# Editing a minibinder against a Sphingomonas TonB family protein

The target is a TonB family protein from Sphingomonas.

Target sequence: MWWALLLLTQAQVEERPRVTVALADGGTLSFVPVTAGDEDYPPAAKRVDAEGVSDLELTIETDGTVSACRLYATSGNPDLDRKSCELYRERAAFRVSGRTRPVVVRAPVKWVLQE

Starting binder: DEEEELEELIEEAFENLKASVLAAYPDAEVIEAEDEKEYKGKKYPMIILYDPETDNEYILSAEPSDDPDLGPVKVTFVAAKNGNIAYLEVYYNN

Predicted complex (target, then binder):
Amino acid sequence: MWWALLLLTQAQVEERPRVTVALADGGTLSFVPVTAGDEDYPPAAKRVDAEGVSDLELTIETDGTVSACRLYATSGNPDLDRKSCELYRERAAFRVSGRTRPVVVRAPVKWVLQE
Amino acid sequence: DEEEELEELIEEAFENLKASVLAAYPDAEVIEAEDEKEYKGKKYPMIILYDPETDNEYILSAEPSDDPDLGPVKVTFVAAKNGNIAYLEVYYNN
């Protein structure tokens, strides 16, 4: 019984594939690709037909947490902007290796309504 | 020279990203190989991949940075699904 539960939890907790980018100082940034599906489109933004690009600047700490999500340029809609930060904070699963300082990246999200 | 050194850094950054993505998504299909992105009259590496498991399209590219304070090379990873596009632009800080 115990061994079967351990095997099930290991199989259910397999890591999602990560993409790795080399950094100039020899460190690496890895992340799970982030996408925005139709189900992620904020309802308030849909009601007003808002579209646009949320241009974010993320500060990623060496423990993988996003310590800042700064709006470099607004999409024009605050619900799209807020959701864009949420997607990266919740889904990217960042890892930083071989480096002692945070990684700063640009992370635009383009929102387009489906027909 | 300086231009040749930058082009070598761009190719190295691109190849590192490409290798990582292909290792992470071994079932991904190359839609366009050696697609070239033009920047200030020069061509830079780009590849488009499709992952049938997630139905995601990935676009990988590298080019000279548009912000010298962030470093000389910009590496871009794009994930697209149903027309919505999320970009991750990582700058090499040399």

All structures and binding effects here are computed predictions, plausible estimates rather than measurements.

## Val21Ile/Ala24Arg/Leu88Phe

The binder's helical Val21 rests on target Val19, its Ala24 grazes target Pro17 and Arg18, and its strand residue Leu88 meets target Phe31. This design is predicted to bind much more weakly than the start, which remains the incumbent. No reliable pose emerges. All three side chains grow, so crowding is possible, but no single edit can be blamed.

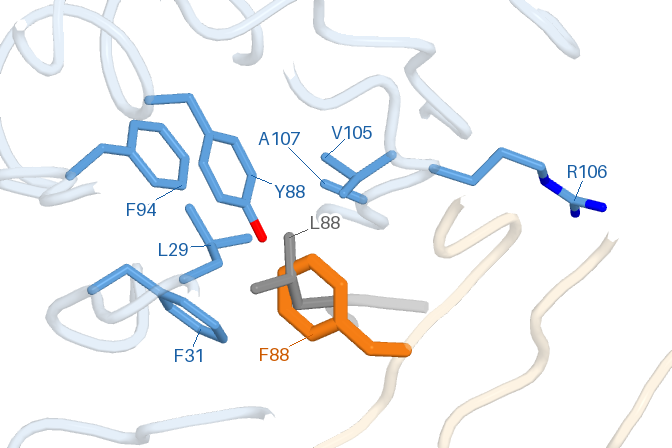
Leu88Phe near target Phe31, Phe94 and Val105, with the old side chain gray, the new one orange and target residues blue. Dashes in these pictures mark polar contacts in a single prediction; the text counts only contacts that most of the models share.

## Ala24Ser/Tyr25Leu/Asn84Tyr

Binder Ala24 lies at the edge of contact, and Asn84 brushes the target around Ala36 and Trp111. Binder Tyr25 touches target Pro17 and Pro33 and hydrogen-bonds to the former's backbone. The predicted effect is strongly negative, with no dependable placement. Leucine lacks tyrosine's ring and hydroxyl, which may contribute.

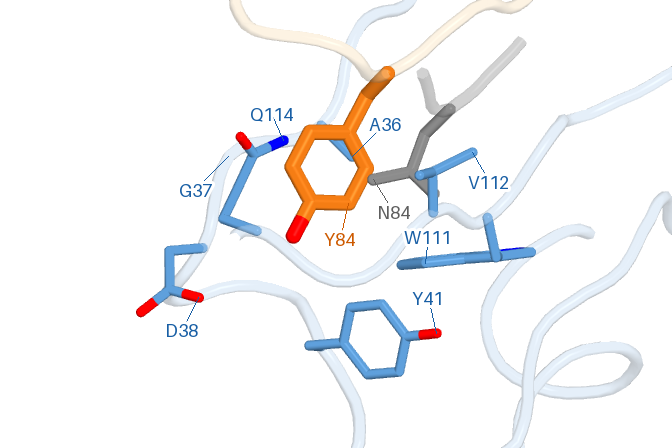
Asn84Tyr beside target Ala36, Tyr41 and Trp111.

## Val21Trp/Ile85Ala/Val90Met

Binder Val21, Ile85 and Val90 contact target Val19, Val109/Lys110 and Val105 respectively, Ile85 only lightly. Much weaker binding is predicted. Trp21 additionally reaches target Pro33, Ala85 forms a backbone hydrogen bond with target Lys110, and Met90 shifts to target Val21. These contacts do not explain the loss, though the two bulkier residues might fit poorly.

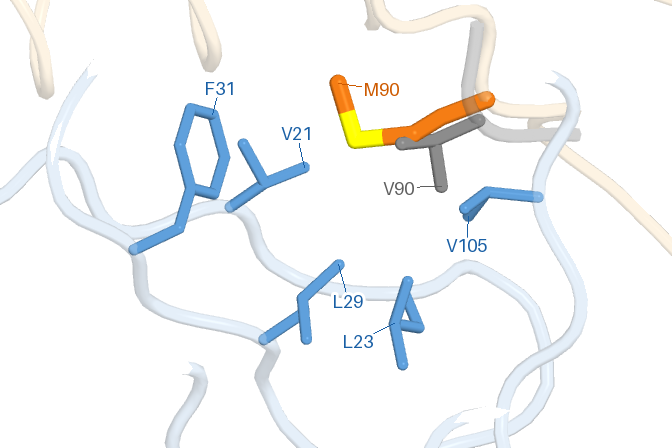
Val90Met among target Val21, Leu23 and Val105.

## Phe77Asn

Binder Phe77, on a strand, covers target Val19, Phe31 and Pro33. The predicted effect is negative, so the start is retained. Asn77 keeps only the contact with target Phe31. A small polar amide is probably a poor cover for this nonpolar patch.

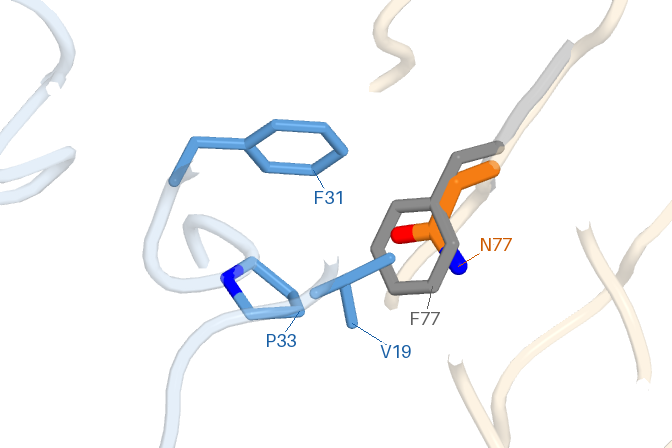
Phe77Asn facing target Val19, Phe31 and Pro33.

## Asn93Gly

Near the binder's C-terminus, Asn93 just reaches target Ala24 and Arg101. The design is predicted to bind more tightly and becomes the incumbent. Gly93 still skims target Ala24, while distant binder Asn84 now settles against target Trp111. Glycine may let the chain end relax, but the local contacts offer no clear explanation.

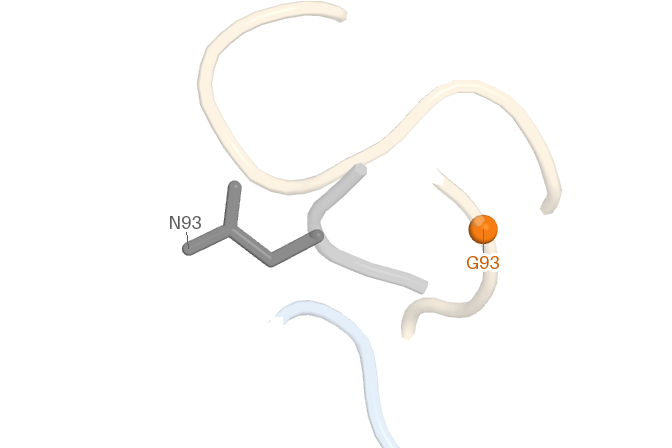
Asn93Gly with the old binder overlaid on the new pose and no target residue near enough to draw.

## Asp69Glu/Asn84Glu/Leu88Pro

Binder Asp69 has no steady partner. Binder Asn84 touches target Ala36 and Trp111 and hydrogen-bonds to the backbone of target Ala36 and Val112. Binder Leu88 nestles against target Phe31, Phe94 and Val105. The predicted effect is strongly negative, and the pose becomes uncertain. Proline is a natural suspect because it disrupts strands, although it is not tested alone.

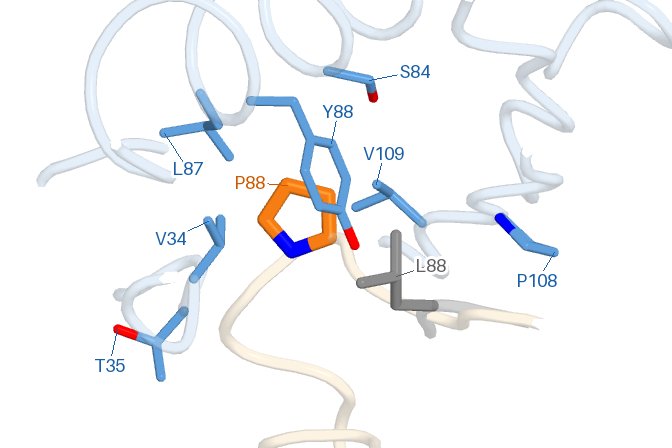
Leu88Pro overlaid on the earlier design's pose, near target Val34, Tyr88 and Pro108.

## Ser20His

From the binder's helix, Ser20 touches target Thr20 and hydrogen-bonds to its backbone. With histidine, the design is predicted to bind more weakly. Both interactions survive, so the contacts leave the loss unexplained. The smaller serine may simply fit more comfortably.

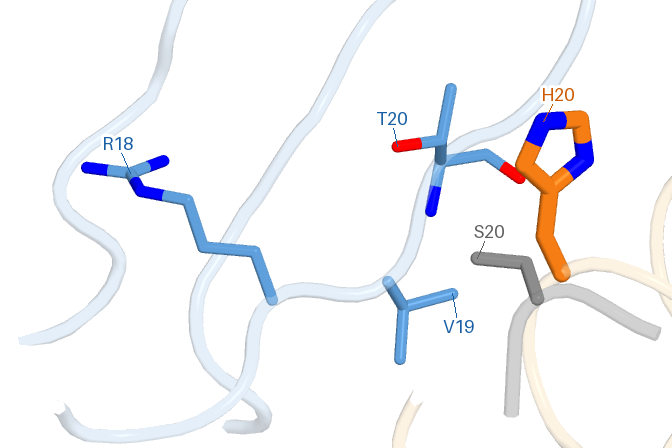
Ser20His beside target Arg18, Val19 and Thr20.

## Ala80Glu/Asn84Ile/Ile85Ala

Binder Ala80 has no regular contact, Asn84 sits against target Ala36 and Trp111, and Ile85 meets target Lys110 through packing and a backbone hydrogen bond. The predicted effect is positive, and all three edits join Gly93 in the incumbent.

Ile84 gives up asparagine's hydrogen bonds but contacts target Ala36, Gly37, Tyr41 and Trp111. Ala85 preserves the backbone bond, Glu80 has no steady partner here, and binder Ala86 gains target Val34. A branched hydrocarbon plausibly suits the two aromatic rings, though the credit belongs to the combination.

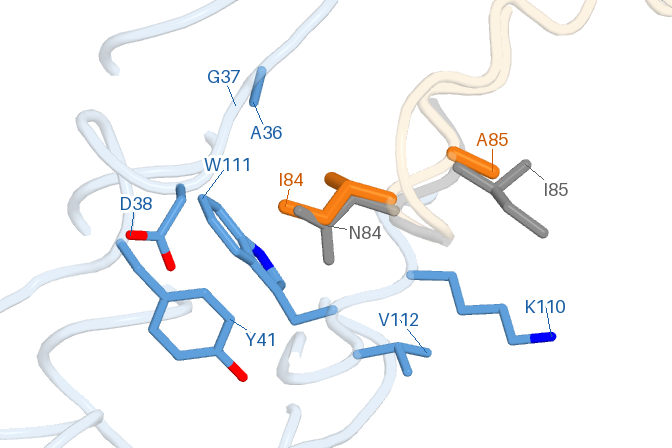
Asn84Ile/Ile85Ala near target Tyr41, Lys110 and Trp111.

## Asn56Asp/Phe77Tyr/Tyr87Val

Binder Asn56 grazes target Thr35, and Phe77 covers target Val19, Phe31 and Pro33. Binder Tyr87 lies on target Pro108, its backbone hydrogen-bonding to that residue and target Tyr88. Weaker binding is predicted. The edited positions keep their partners, but binder Tyr58 loses target Pro33 and binder Leu88 loses target Val105. An extra hydroxyl at the nonpolar patch could be unsettling neighboring residues.

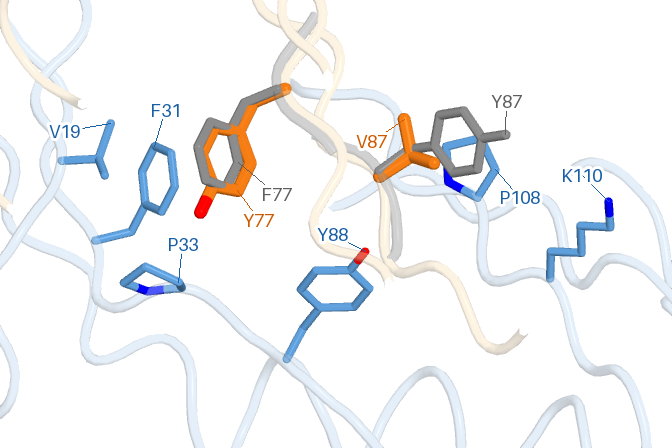
Phe77Tyr/Tyr87Val with target Phe31, Pro33 and Pro108.

## Ala79Glu/Tyr91Phe/Gly93Met

Binder Ala79 lightly touches target Pro33 through Thr35. Binder Tyr91 pairs its backbone with target Ala24, which Gly93 skims. The predicted effect is neutral, and the incumbent stays. Glu79 hydrogen-bonds to the backbone of target Val34 and Thr35, Phe91 reaches target Arg106, and Met93 leans on target Ala24. These gains may be offset as binder Lys74 approaches the like-charged target Arg106, and binder Ile84 and Ala86 each lose a partner.

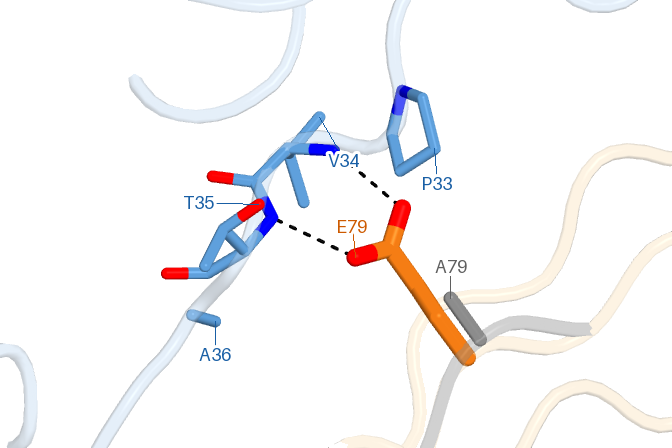
Ala79Glu alongside target Pro33, Val34 and Thr35.

## Glu89Phe/Tyr91Phe/Gly93Asn

Binder Glu89 touches target Arg106 and Pro108, with a backbone bond to the arginine. Binder Tyr91 and Gly93 adjoin target Ala24. Predicted binding is essentially unchanged, and the edits are set aside. Phe89 and Phe91 preserve the backbone bonds, suggesting that strand pairing matters more here than side-chain identity. Asn93 returns against target Ala24, so glycine is apparently dispensable in this combination.

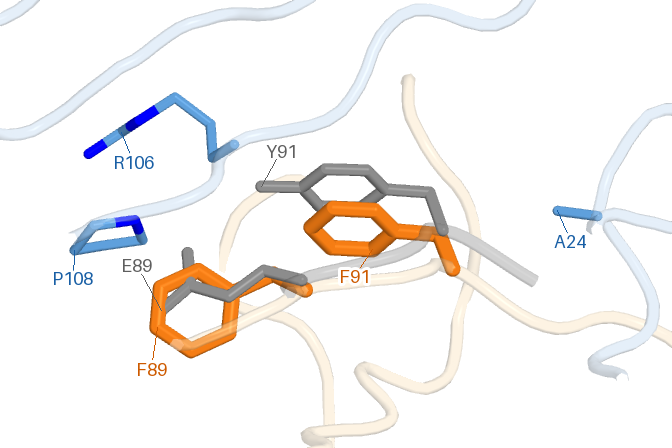
Glu89Phe/Tyr91Phe near target Ala24, Arg106 and Pro108.

## Leu70Phe/Phe77Thr/Ile84Tyr

Binder Leu70 brushes target Ala24, Phe77 spans target Val19, Phe31 and Pro33, and Ile84 sits by target Tyr41 and Trp111. This design is predicted to bind far more weakly. Phe70 remains peripheral, Tyr84 adds target Asp38, and Thr77 retains only target Phe31. The resemblance to Phe77Asn points to an uncovered patch, though tyrosine may also be too bulky at 84.

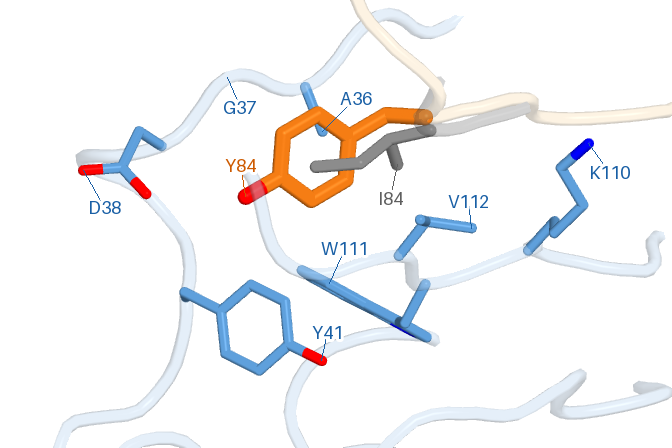
Ile84Tyr among target Asp38, Tyr41 and Trp111.

## Val21Ile/Glu89Asp/Tyr92Met

Binder Val21 contacts target Val19, Glu89 contacts target Arg106 and Pro108, and Tyr92 contacts target Ala22. The predicted effect is negligible, leaving the incumbent in place. Ile21 and Met92 keep their partners, while the shorter Asp89 loses target Pro108 but holds its backbone bond. Isoleucine thus seems tolerable at 21, shifting suspicion in the first design toward Arg24 or Phe88.

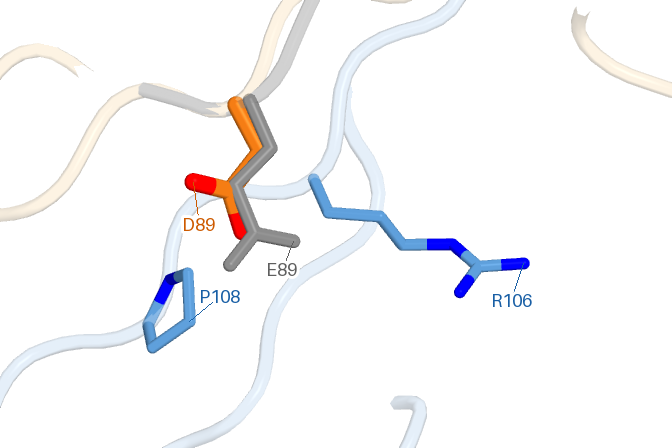
Glu89Asp beside target Arg106 and Pro108.

## Glu34Asp/Tyr58Phe/Tyr92Gln

Binder Glu34 lies in a loop without steady target contact, Tyr58 rests on target Pro33, and Tyr92 on target Ala22. Tighter binding is predicted, making this the incumbent.

Asp34 stays unengaged, Phe58 keeps target Pro33, and Gln92 adds a hydrogen bond to target Ala22's backbone. Binder Thr54 and Ala79 gain target Thr35, while binder Phe77 loses target Val19. Glutamine's amide suits an exposed strand edge, and phenylalanine suits proline's nonpolar ring, but neither edit is isolated.

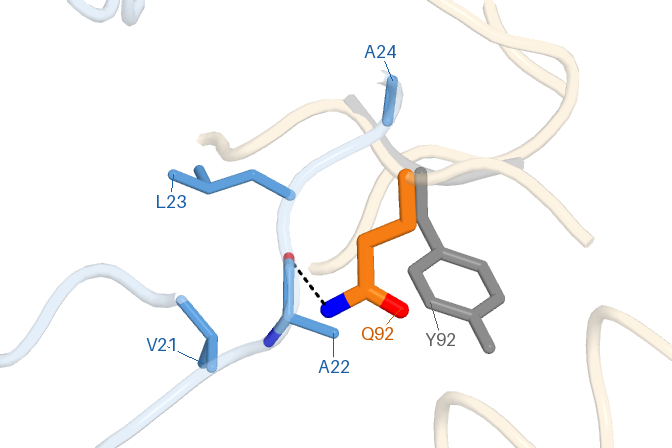
Tyr92Gln along target Val21, Ala22, Leu23 and Ala24.

## Phe58Leu/Asn82Val/Ala85Val

Binder Phe58 touches target Pro33, while Asn82 and Ala85 hydrogen-bond through their backbones to target Gln114 and Lys110 respectively. The predicted effect is large and negative. Leu58 no longer holds target Pro33, Val82 loses its hydrogen bond, and Val85 keeps its own. Binder Tyr25 also loses its bond to target Pro17, and binder Thr54 and Asn56 leave target Thr35. Removing the ring at 58 may loosen this whole region.

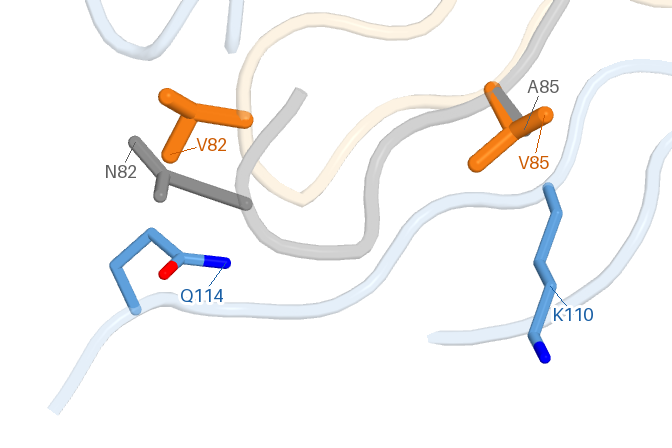
Asn82Val/Ala85Val near target Lys110 and Gln114.

## Asn82Gly

The binder's loop residue Asn82 both touches and hydrogen-bonds to target Gln114. Predicted binding hardly changes, and the incumbent is kept. Gly82 makes only glancing contact, but neighboring Gly83 gains a backbone bond with target Val112, perhaps compensating. Losing the bond at 82 is therefore unlikely, by itself, to explain the preceding design's drop.

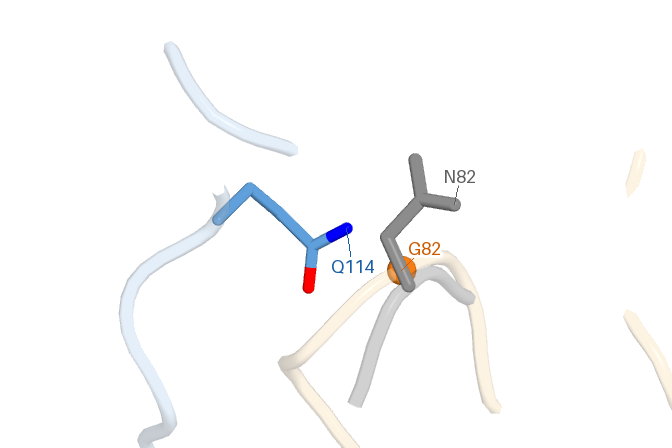
Asn82Gly beside target Gln114.

## What this target wants from a binder

The best design carries Glu34Asp/Tyr58Phe/Ala80Glu/Asn84Ile/Ile85Ala/Tyr92Gln/Asn93Gly. It has a confidently modelled interface and is predicted to bind much more tightly than the start.

Final binder: DEEEELEELIEEAFENLKASVLAAYPDAEVIEADDEKEYKGKKYPMIILYDPETDNEFILSAEPSDDPDLGPVKVTFVAEKNGIAAYLEVYQGN

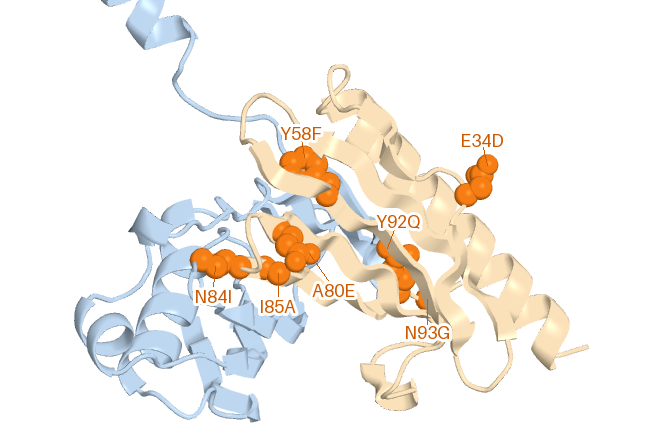
The final complex, with the target pale blue, the binder pale orange and side chains differing from the start as orange spheres.

The predictions favor a binder strand whose backbone, at positions 85, 87, 89 and 91, pairs with target Lys110, Pro108, Arg106 and Ala24. Side chains at 89 and 91 appear to have some latitude.

They also favor nonpolar cover for the neighboring surface: binder Phe77 on target Phe31 and Pro33, aromatic rings at binder 25 and 58 around target Pro33, and binder Leu88 against target Phe31, Phe94 and Val105. Binder Ile84 appears well matched to target Tyr41 and Trp111. Of the polar residues, binder Ser20 and Gln92 hydrogen-bond to the target's backbone, and binder Glu80 forms a salt bridge with target Lys110 in the final model.

The clearest changes to avoid are asparagine at binder 77 and histidine at 20, each predicted to weaken binding alone. Evidence from combined edits also cautions against proline or phenylalanine at 88, tyrosine or glutamate at 84, tryptophan at 21, and removing the rings at 25 or 58.